# Side-chain substitutions in a minibinder against a Tissierellia transcriptional repressor

The site on this transcriptional repressor from a Tissierellia bacterium posed a problem of mixed chemistry. A binder had to cover a nonpolar patch bordered by basic side chains, then continue across loops and helices rich in acidic ones. All structures and outcomes below were computed, and none was tested experimentally.

Target sequence: MPLAQADILEALRWSGYKLTGPRLRVIKALIINHDKHLTVEELYDDINREDPPIGLATVYRTLNLLYELAVVTKLELGDGFDRYELADSSDHQHHHLLCSRCGSIIEVKEDFLDELEERLQRDYGFHVTGHHVKFYGLCQACYRK

Starting binder, 73 residues: DPDEELEEALLRAIRRNQEKYAAIVRELAENPGMDPDERAEKEVMALLASYRIEMNSRRLARVLRRMARKARQ

Backbone model:
């Protein structure tokens, strides 16, 4: 299956929305921090390390606009915080480890499920196009206590 | 073979984005008087091209690992 090459900026221009300075700053921050899976408030803090500051309401309005245009998707990590990521960063190589004791979330960027996916294809004829995996357990600090 | 087709598509996508990145950087360097809004948009376009190179490179590594495992079976 060829990869979709949708251009975020083309999608916005086609929809008739102007790429204002604040909108570009939100998009830039999403790109720069794509591996960090920041909450909306963390994204706001990152954006506002540079002048001029923009308001939290503006960040939310921009993210909602991008979400309605399918430029971003919401990311569910199970911690109750709002997160958005670029739509073409939905990469099934990411895993989330959730410490049941302290609540920390550990991001594992390697895709450890390649062999499982091959077995699913071989044994069941199932072509995996994505996965979202959460593991629950104890982080190193909590396990050692 | 679906993995070989995906490998080729990913390599083409990486090359296209490398070329796009280089062209944008050259344009920014050659036009210091560019309208500030246009410059900001071009800078985001370059960031997006770089991001797509990174993402497609990760996908390519996964495809190559899968192909290597199939070859050893």
């Amino acid at each position: 299956m060829p990869l979709a090459q949708a251009d975020i900026l083309e999608a916005l221009r086609w929809s008739g929305y102007k790429l204002t300075g604040p909108r570009l700053r939100v998009i830039k921050a999403l790109i720069i921090n794509h591996d960090k899976h920041l909450t909306v408030e963390e994204l706001y803090d990152d954006i506002n390390r540079e002048d001029p500051p923009i308001g939290l309401a503006t960040v939310y309005r921009t993210l909602n606009l991008l979400y309605e245009l399918a430029v971003v998707t919401k990311l569910e990590l199970g911690d109750g915080f709002d997160r958005y990521e670029l739509a073409d960063s939905s990469d099934h190589q990411h895993h989330h480890l959730l410490c049941s004791r302290c609540g920390s979330i550990i991001e594992v960027k390697e895709d450890f499920l390649d062999e499982l996916e091959e077995r699913l294809q071989r044994d069941y004829g199932f072509h995996v196009t994505g996965h979202h995996v959460k593991f629950y357990g104890l982080c190193q600090a909590c396990y050692r206590k | 073979d679906p993995d070989e087709e995906l490998e080729e598509a990913l390599l083409r996508a990486i090359r296209r984005n490398q070329e796009k990145y280089a062209a944008i950087v050259r344009e920014l360097a050659e036009n210091p008087g560019m309208d500030p809004d246009e410059r900001a948009e071009k800078e985001v376009m370059a960031l997006l091209a770089s991001y797509r190179i990174e993402m497609n490179s990760r996908r390519l590594a996964r495809v190559l690992r899968r192909m290597a495992r199939k070859a050893r079976q």

The binder's second helix supplied most of the starting interface. Its Val44, Leu47, Leu48 and Tyr51 covered target Leu24, Ile31 and their neighbours, while arginines farther along met target carboxylates. Every substitution was made in the binder, and each mutant was compared with the parent sequence, meaning the best design up to that point.

## 1. p.Ala40Leu and p.Arg58Phe

Together, p.Ala40Leu and p.Arg58Phe were predicted to reduce affinity sharply relative to the parent sequence. Binder Ala40 had grazed target Leu24, and binder Arg58 had formed a salt bridge with target Asp35. Phenylalanine cannot pair charges, but the mutant had no reliable placement on the target, and neither substitution could be singled out.

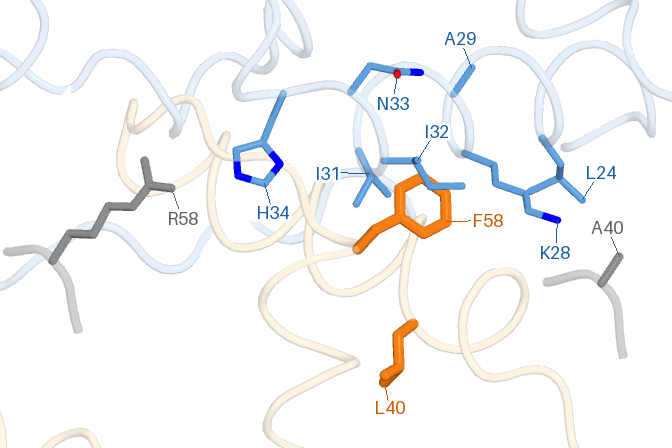
Substitutions p.Arg58Phe and p.Ala40Leu overlaid on the parent pose near target Leu24, Ile31 and His34, with old side chains gray, new ones orange and target residues blue. Only one of the repeated predictions is pictured each time, with dashes for its possible hydrogen bonds; the discussion ignores those that don't recur across predictions.

## 2. p.Ala40Leu

The computed estimate was that p.Ala40Leu alone greatly weakened binding. The light touch on target Leu24 gave way to an uncertain complex. Leucine suits a nonpolar neighbour chemically, so its bulk may have been the difficulty in this parent sequence.

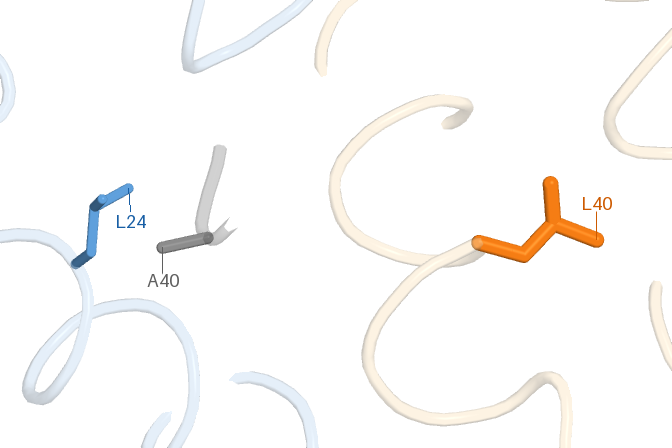
Substitution p.Ala40Leu overlaid on the parent pose beside target Leu24.

## 3. p.Pro2Met, p.Ala40Pro and p.Glu54Leu

The combination of p.Pro2Met, p.Ala40Pro and p.Glu54Leu seemed to hurt predicted binding severely, leaving no trustworthy pose. Binder Pro2 had made no lasting contact, Ala40 had brushed target Leu24, and Glu54 had hydrogen-bonded to target His34. Proline could have distorted the interface helix, although its effect was not isolated.

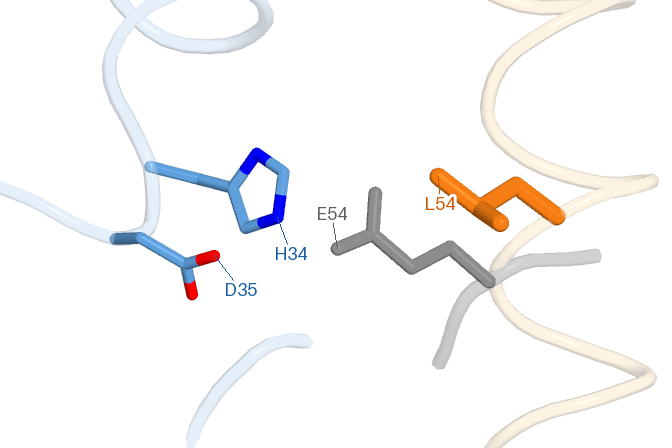
Substitution p.Glu54Leu overlaid on the parent pose near target His34 and Asp35.

## 4. p.Ala9Gly

What p.Ala9Gly did to predicted binding was leave it about as it was. Neither residue at this position in the binder's first helix touched the target consistently, and glycine's lower helix propensity had no evident cost. The parent sequence was retained.

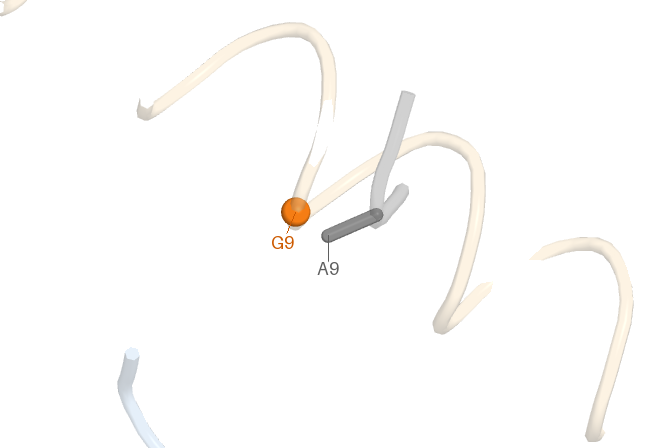
Substitution p.Ala9Gly, with no target residue close enough to be drawn.

## 5. p.Arg52Lys

Substitution p.Arg52Lys was expected to leave the complex about equally stable, and was not adopted. Binder Arg52 had hydrogen-bonded to the backbone of target Ala6 and paired with target Asp88. Lysine lost the salt bridge but bonded to the backbone of target Gln5 and Ala6, which may have compensated.

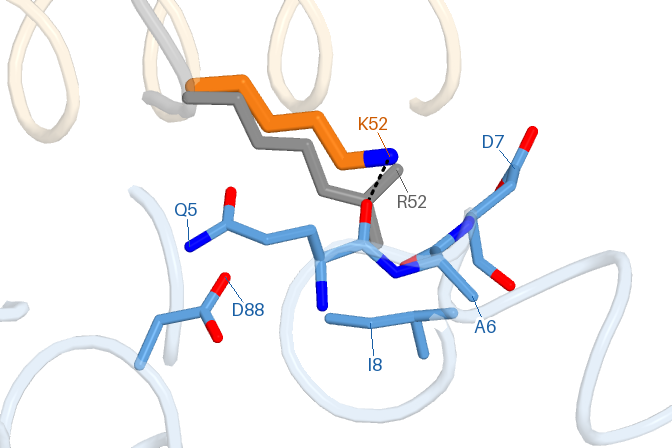
Substitution p.Arg52Lys near target Gln5, Ala6 and Asp88.

## 6. p.Arg66Ser

Compared with the parent sequence, p.Arg66Ser was predicted to roughly preserve affinity. Binder Arg66 had rested against target Glu118, whereas the short serine made no persistent contact. That peripheral interaction appeared dispensable, and the parent sequence stayed in place.

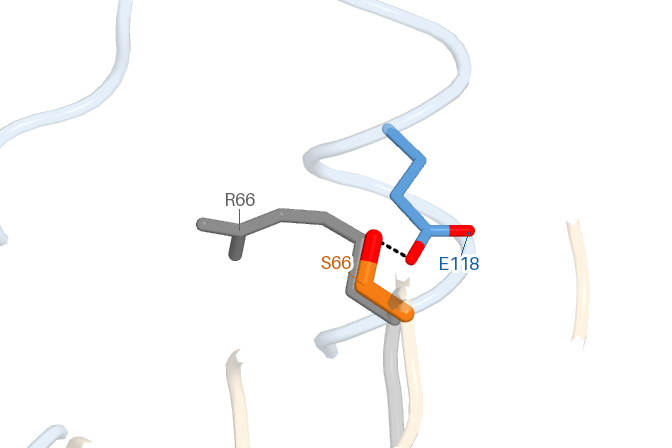
Substitution p.Arg66Ser near target Glu118.

## 7. p.Glu19Arg, p.Asp37His and p.Glu41Leu

The model's estimate was that p.Glu19Arg, p.Asp37His and p.Glu41Leu together strengthened binding, and this mutant became the parent sequence. Binder position 19 remained out of steady contact. Where Asp37 had not engaged the target, His37 hydrogen-bonded to the backbone of target Leu19 and lay against target Thr20.

Binder Glu41 had paired with target Arg13 and touched target Leu19. Leu41 gave up that salt bridge and instead leaned on target Arg13 and Leu24. Added nonpolar contact and the backbone hydrogen bond plausibly contributed, but the credit could not be divided.

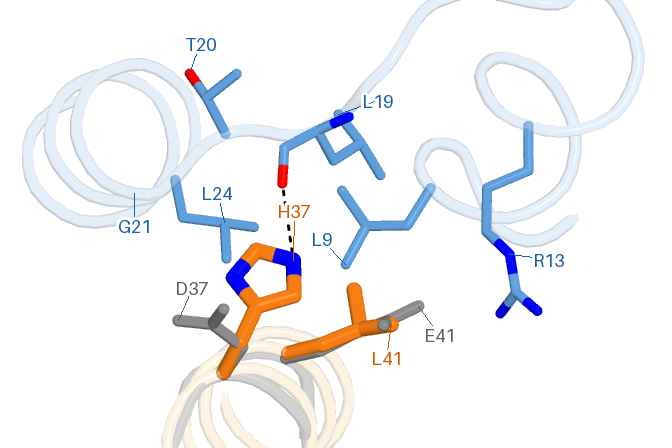
Substitutions p.Glu41Leu and p.Asp37His near target Arg13, Leu19, Thr20 and Leu24.

## 8. p.Arg15Pro, p.Arg16Ala and p.Arg58Phe

Introducing p.Arg15Pro, p.Arg16Ala and p.Arg58Phe appeared to do major harm to predicted binding, and no dependable complex emerged. Binder Arg15 and Arg16 had lacked stable target contacts, while Arg58 had paired with target Asp35 despite the like charge of nearby target Lys109. Either losing that pair or putting proline in the first helix could have been responsible.

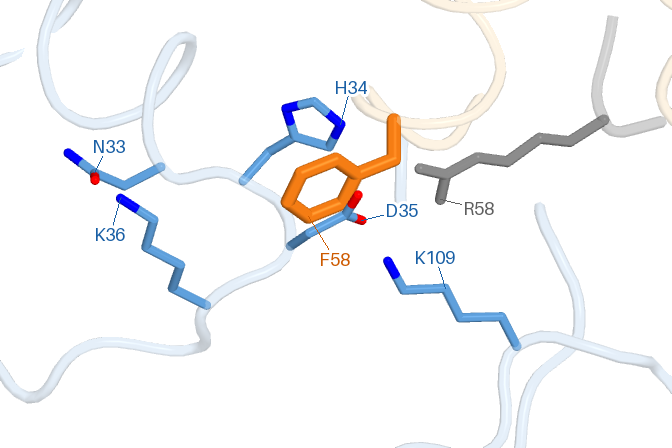
Substitution p.Arg58Phe overlaid on the parent pose near target His34, Asp35 and Lys109.

## 9. p.Glu7Arg and p.Leu47Ala

The effect of p.Glu7Arg with p.Leu47Ala was to strengthen predicted binding, and both were carried forward. Binder position 7 had no regular contact before or after. Leu47 had lain against target Lys28 and Ile31, while Ala47 kept only Ile31.

Elsewhere, binder Glu43 gained a salt bridge with target Lys28, binder Val44 met the same lysine, and binder Leu48 reached target Leu9. Binder Arg52 lost its pairing with target Asp88. The smaller side chain may have let the helix settle differently, although p.Leu47Ala was not tested alone.

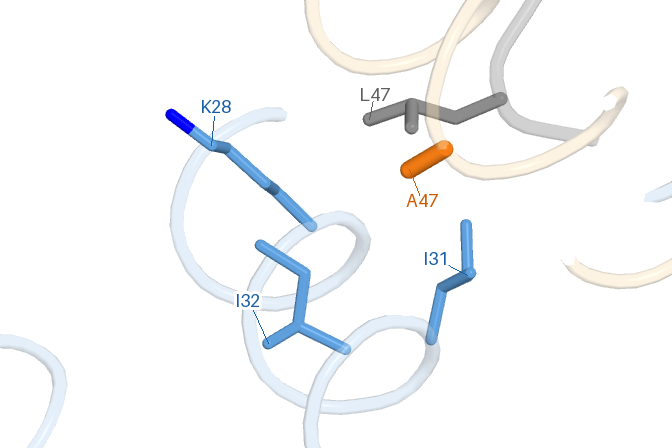
Substitution p.Leu47Ala near target Lys28, Ile31 and Ile32.

## 10. p.Ala40Leu

In this parent sequence, p.Ala40Leu was expected to strengthen the complex greatly, and it was kept. Binder Ala40 had contacted target Leu24, whereas Leu40 spread across target Gly21, Leu24 and Arg25. Binder Leu41 lost a contact with target Leu9.

Glycine's lack of a side chain and arginine's aliphatic stem can both accommodate leucine. Since the same substitution had been strongly disfavored in mutant 2, the changes adopted in between presumably positioned the helix to accept it. Which of them mattered was unresolved.

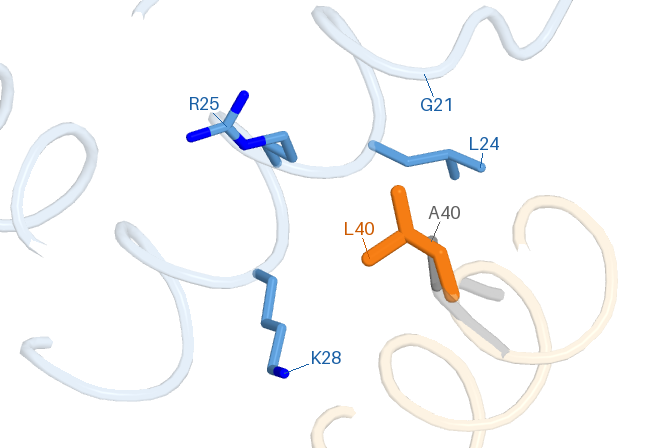
Substitution p.Ala40Leu near target Gly21, Leu24, Arg25 and Lys28.

## 11. p.Arg59Lys

Relative to the parent sequence, p.Arg59Lys was predicted to maintain similar affinity, and was not carried forward. Binder Arg59 had hydrogen-bonded to the backbone of target Asp88, paired with target Asp91 and rested on target His92. Lysine merely skimmed target Gln5. The contacts did not explain this tolerance, though the retained positive charge may have suited the acidic loop.

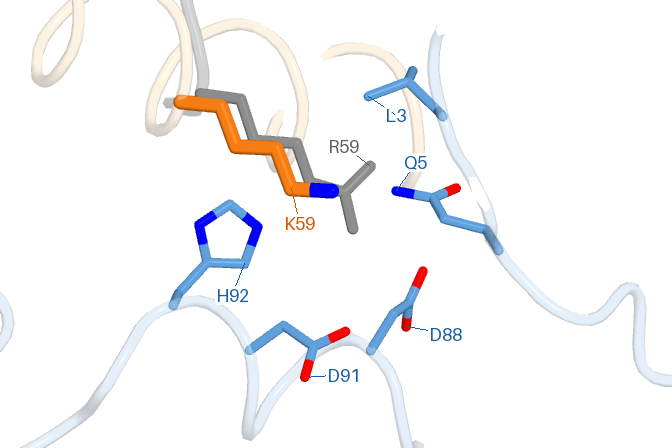
Substitution p.Arg59Lys near target Gln5, Asp88, Asp91 and His92.

## 12. p.Glu43Tyr

The computed outcome was that p.Glu43Tyr weakened binding drastically. Binder Glu43 had formed a salt bridge with target Lys28, and the mutant could not be positioned with confidence. Tyrosine removed the negative charge and added a bulky ring, either of which could have disturbed this edge of the nonpolar patch.

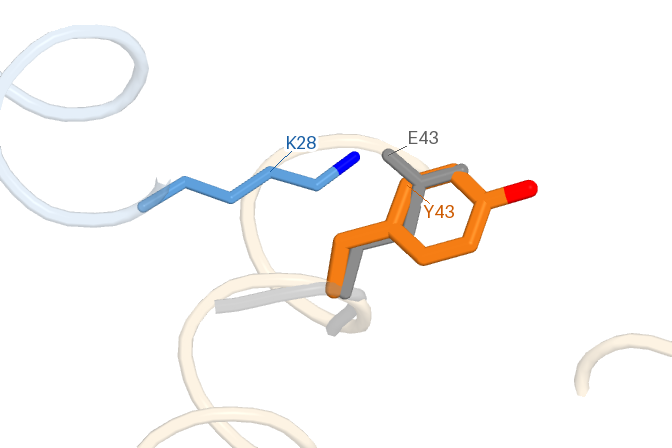
Substitution p.Glu43Tyr overlaid on the parent pose beside target Lys28.

## 13. p.Glu43Trp and p.Met45Phe

The paired changes p.Glu43Trp and p.Met45Phe seemed to damage predicted binding badly, with no credible pose. Tryptophan replaced the binder's charged partner for target Lys28, and phenylalanine replaced a methionine that only just reached target Leu9. The result resembled mutant 12, but the share of p.Met45Phe was unknown.

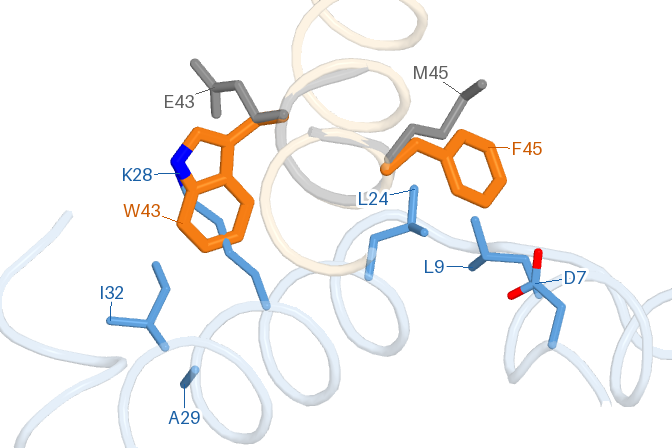
Substitutions p.Met45Phe and p.Glu43Trp overlaid on the parent pose near target Leu9, Leu24 and Lys28.

## 14. p.Glu54Trp

Substitution p.Glu54Trp left modelled binding much as it was, and the parent sequence stood. Binder Glu54 had hydrogen-bonded to target His34 while sitting near the like-charged target Asp35. Tryptophan lay against the histidine instead, and binder Met55 gained contact with target Asp88. New packing and relieved repulsion may have offset the lost bond.

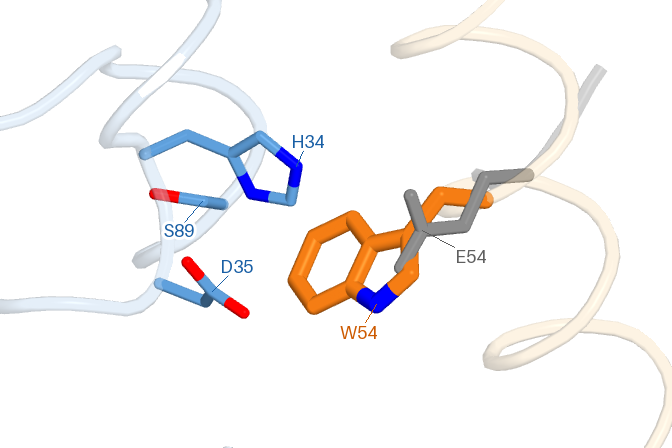
Substitution p.Glu54Trp near target His34, Asp35 and Ser89.

## 15. p.Arg62His and p.Arg65Asn

Combined, p.Arg62His and p.Arg65Asn were expected to leave the strength of the complex essentially unchanged, and were not adopted. Binder Arg62 had touched target His92 and paired with target Asp114 and Glu117, while binder Arg65 had also paired with Asp114. Both replacements hydrogen-bonded to target Asp111, and His62 met target Lys109 and Glu110. This region apparently accepted alternative polar contacts.

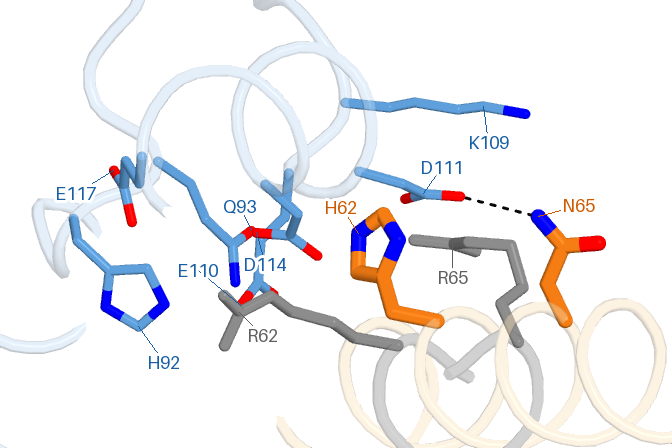
Substitutions p.Arg62His and p.Arg65Asn near target Asp111, Asp114 and Glu117.

## 16. p.Glu54Gly

Against the parent sequence, p.Glu54Gly was predicted to hold affinity about level, and was set aside. Glycine made no sustained contact, removing both the hydrogen bond to target His34 and the repulsion from target Asp35. Alongside the tryptophan result, this suggested that glutamate contributed little on balance.

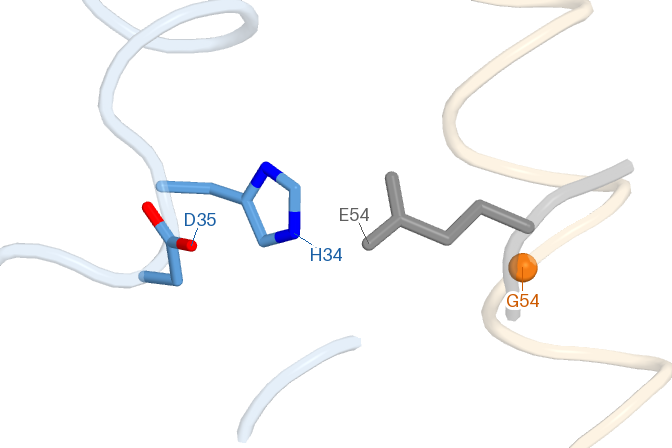
Substitution p.Glu54Gly near target His34 and Asp35.

## 17. p.Glu43Asp

The prediction was that p.Glu43Asp weakened binding greatly, leaving the binder's placement unresolved. Aspartate kept the charge that had paired with target Lys28, but is a methylene shorter and less favorable in helices. With the aromatic mutants, this implied that the position needed glutamate's geometry as well as its charge.

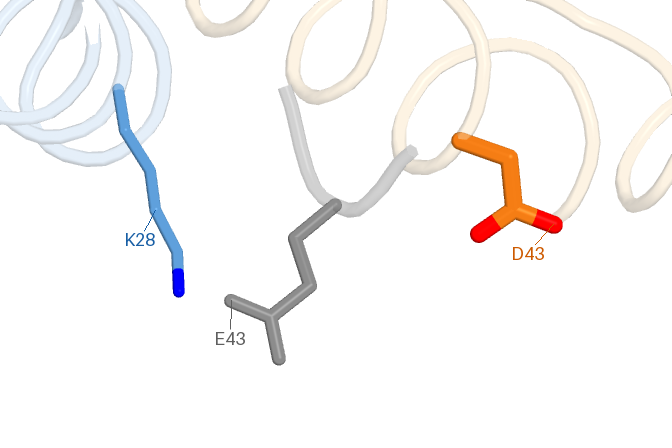
Substitution p.Glu43Asp overlaid on the parent pose beside target Lys28.

## 18. p.Arg59Ser

The p.Arg59Ser change appeared to cause a large loss of predicted binding, and no convincing pose remained. Binder Arg59 had engaged target Asp88, Asp91 and His92. Because lysine had been tolerated without those contacts, the relevant loss was probably positive charge or side-chain length.

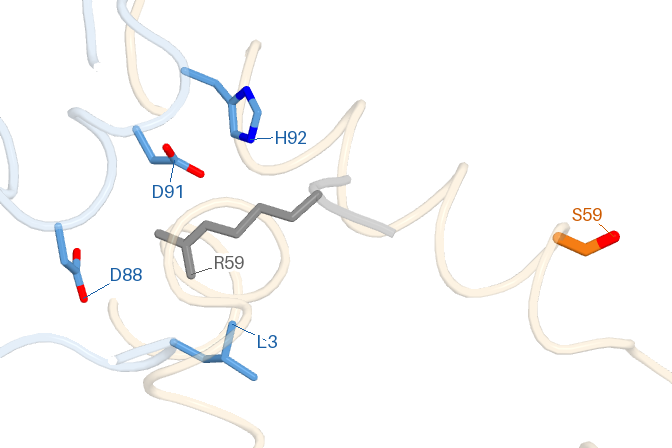
Substitution p.Arg59Ser overlaid on the parent pose near target Asp88, Asp91 and His92.

## Final design and target preferences

Mutant 10 was the best design overall, with a confidently modelled interface and far better predicted binding than the start. It carried p.Glu7Arg, p.Glu19Arg, p.Asp37His, p.Ala40Leu, p.Glu41Leu and p.Leu47Ala.

Final binder: DPDEELREALLRAIRRNQRKYAAIVRELAENPGMDPHERLLKEVMAALASYRIEMNSRRLARVLRRMARKARQ

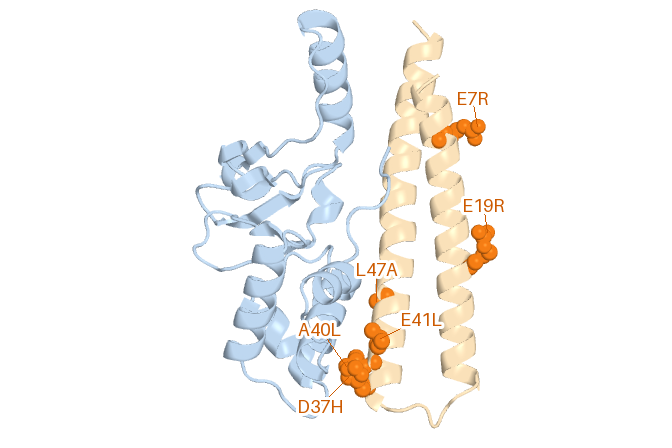
The whole final complex, with the target pale blue, the binder pale orange and side chains that differ from the start as orange spheres.

The predictions favored a helix presenting nonpolar side chains to the patch around target Leu24 and Ile31. Binder Leu40, Leu41 and Val44 covered the former, and Ala47, Leu48 and Tyr51 the latter, with His37 bonding to the target backbone nearby. Leucine at position 40 was favored only after other changes, which included the small alanine at 47.

Among the binder's charged positions, the predictions favored glutamate at 43, opposite target Lys28, and a long, basic side chain at 59, near target Asp91. Keeping Arg58 opposite target Asp35 looked prudent, although it was never replaced alone. Positions 9, 52, 54, 62, 65 and 66 tolerated the substitutions that left predicted binding level, without gaining from them.

The predictions argued against aspartate or aromatic rings at binder position 43, serine at 59 and, less conclusively, proline within either helix. They also cautioned against adding bulk beside target Leu24 without regard to the neighbouring binder side chains.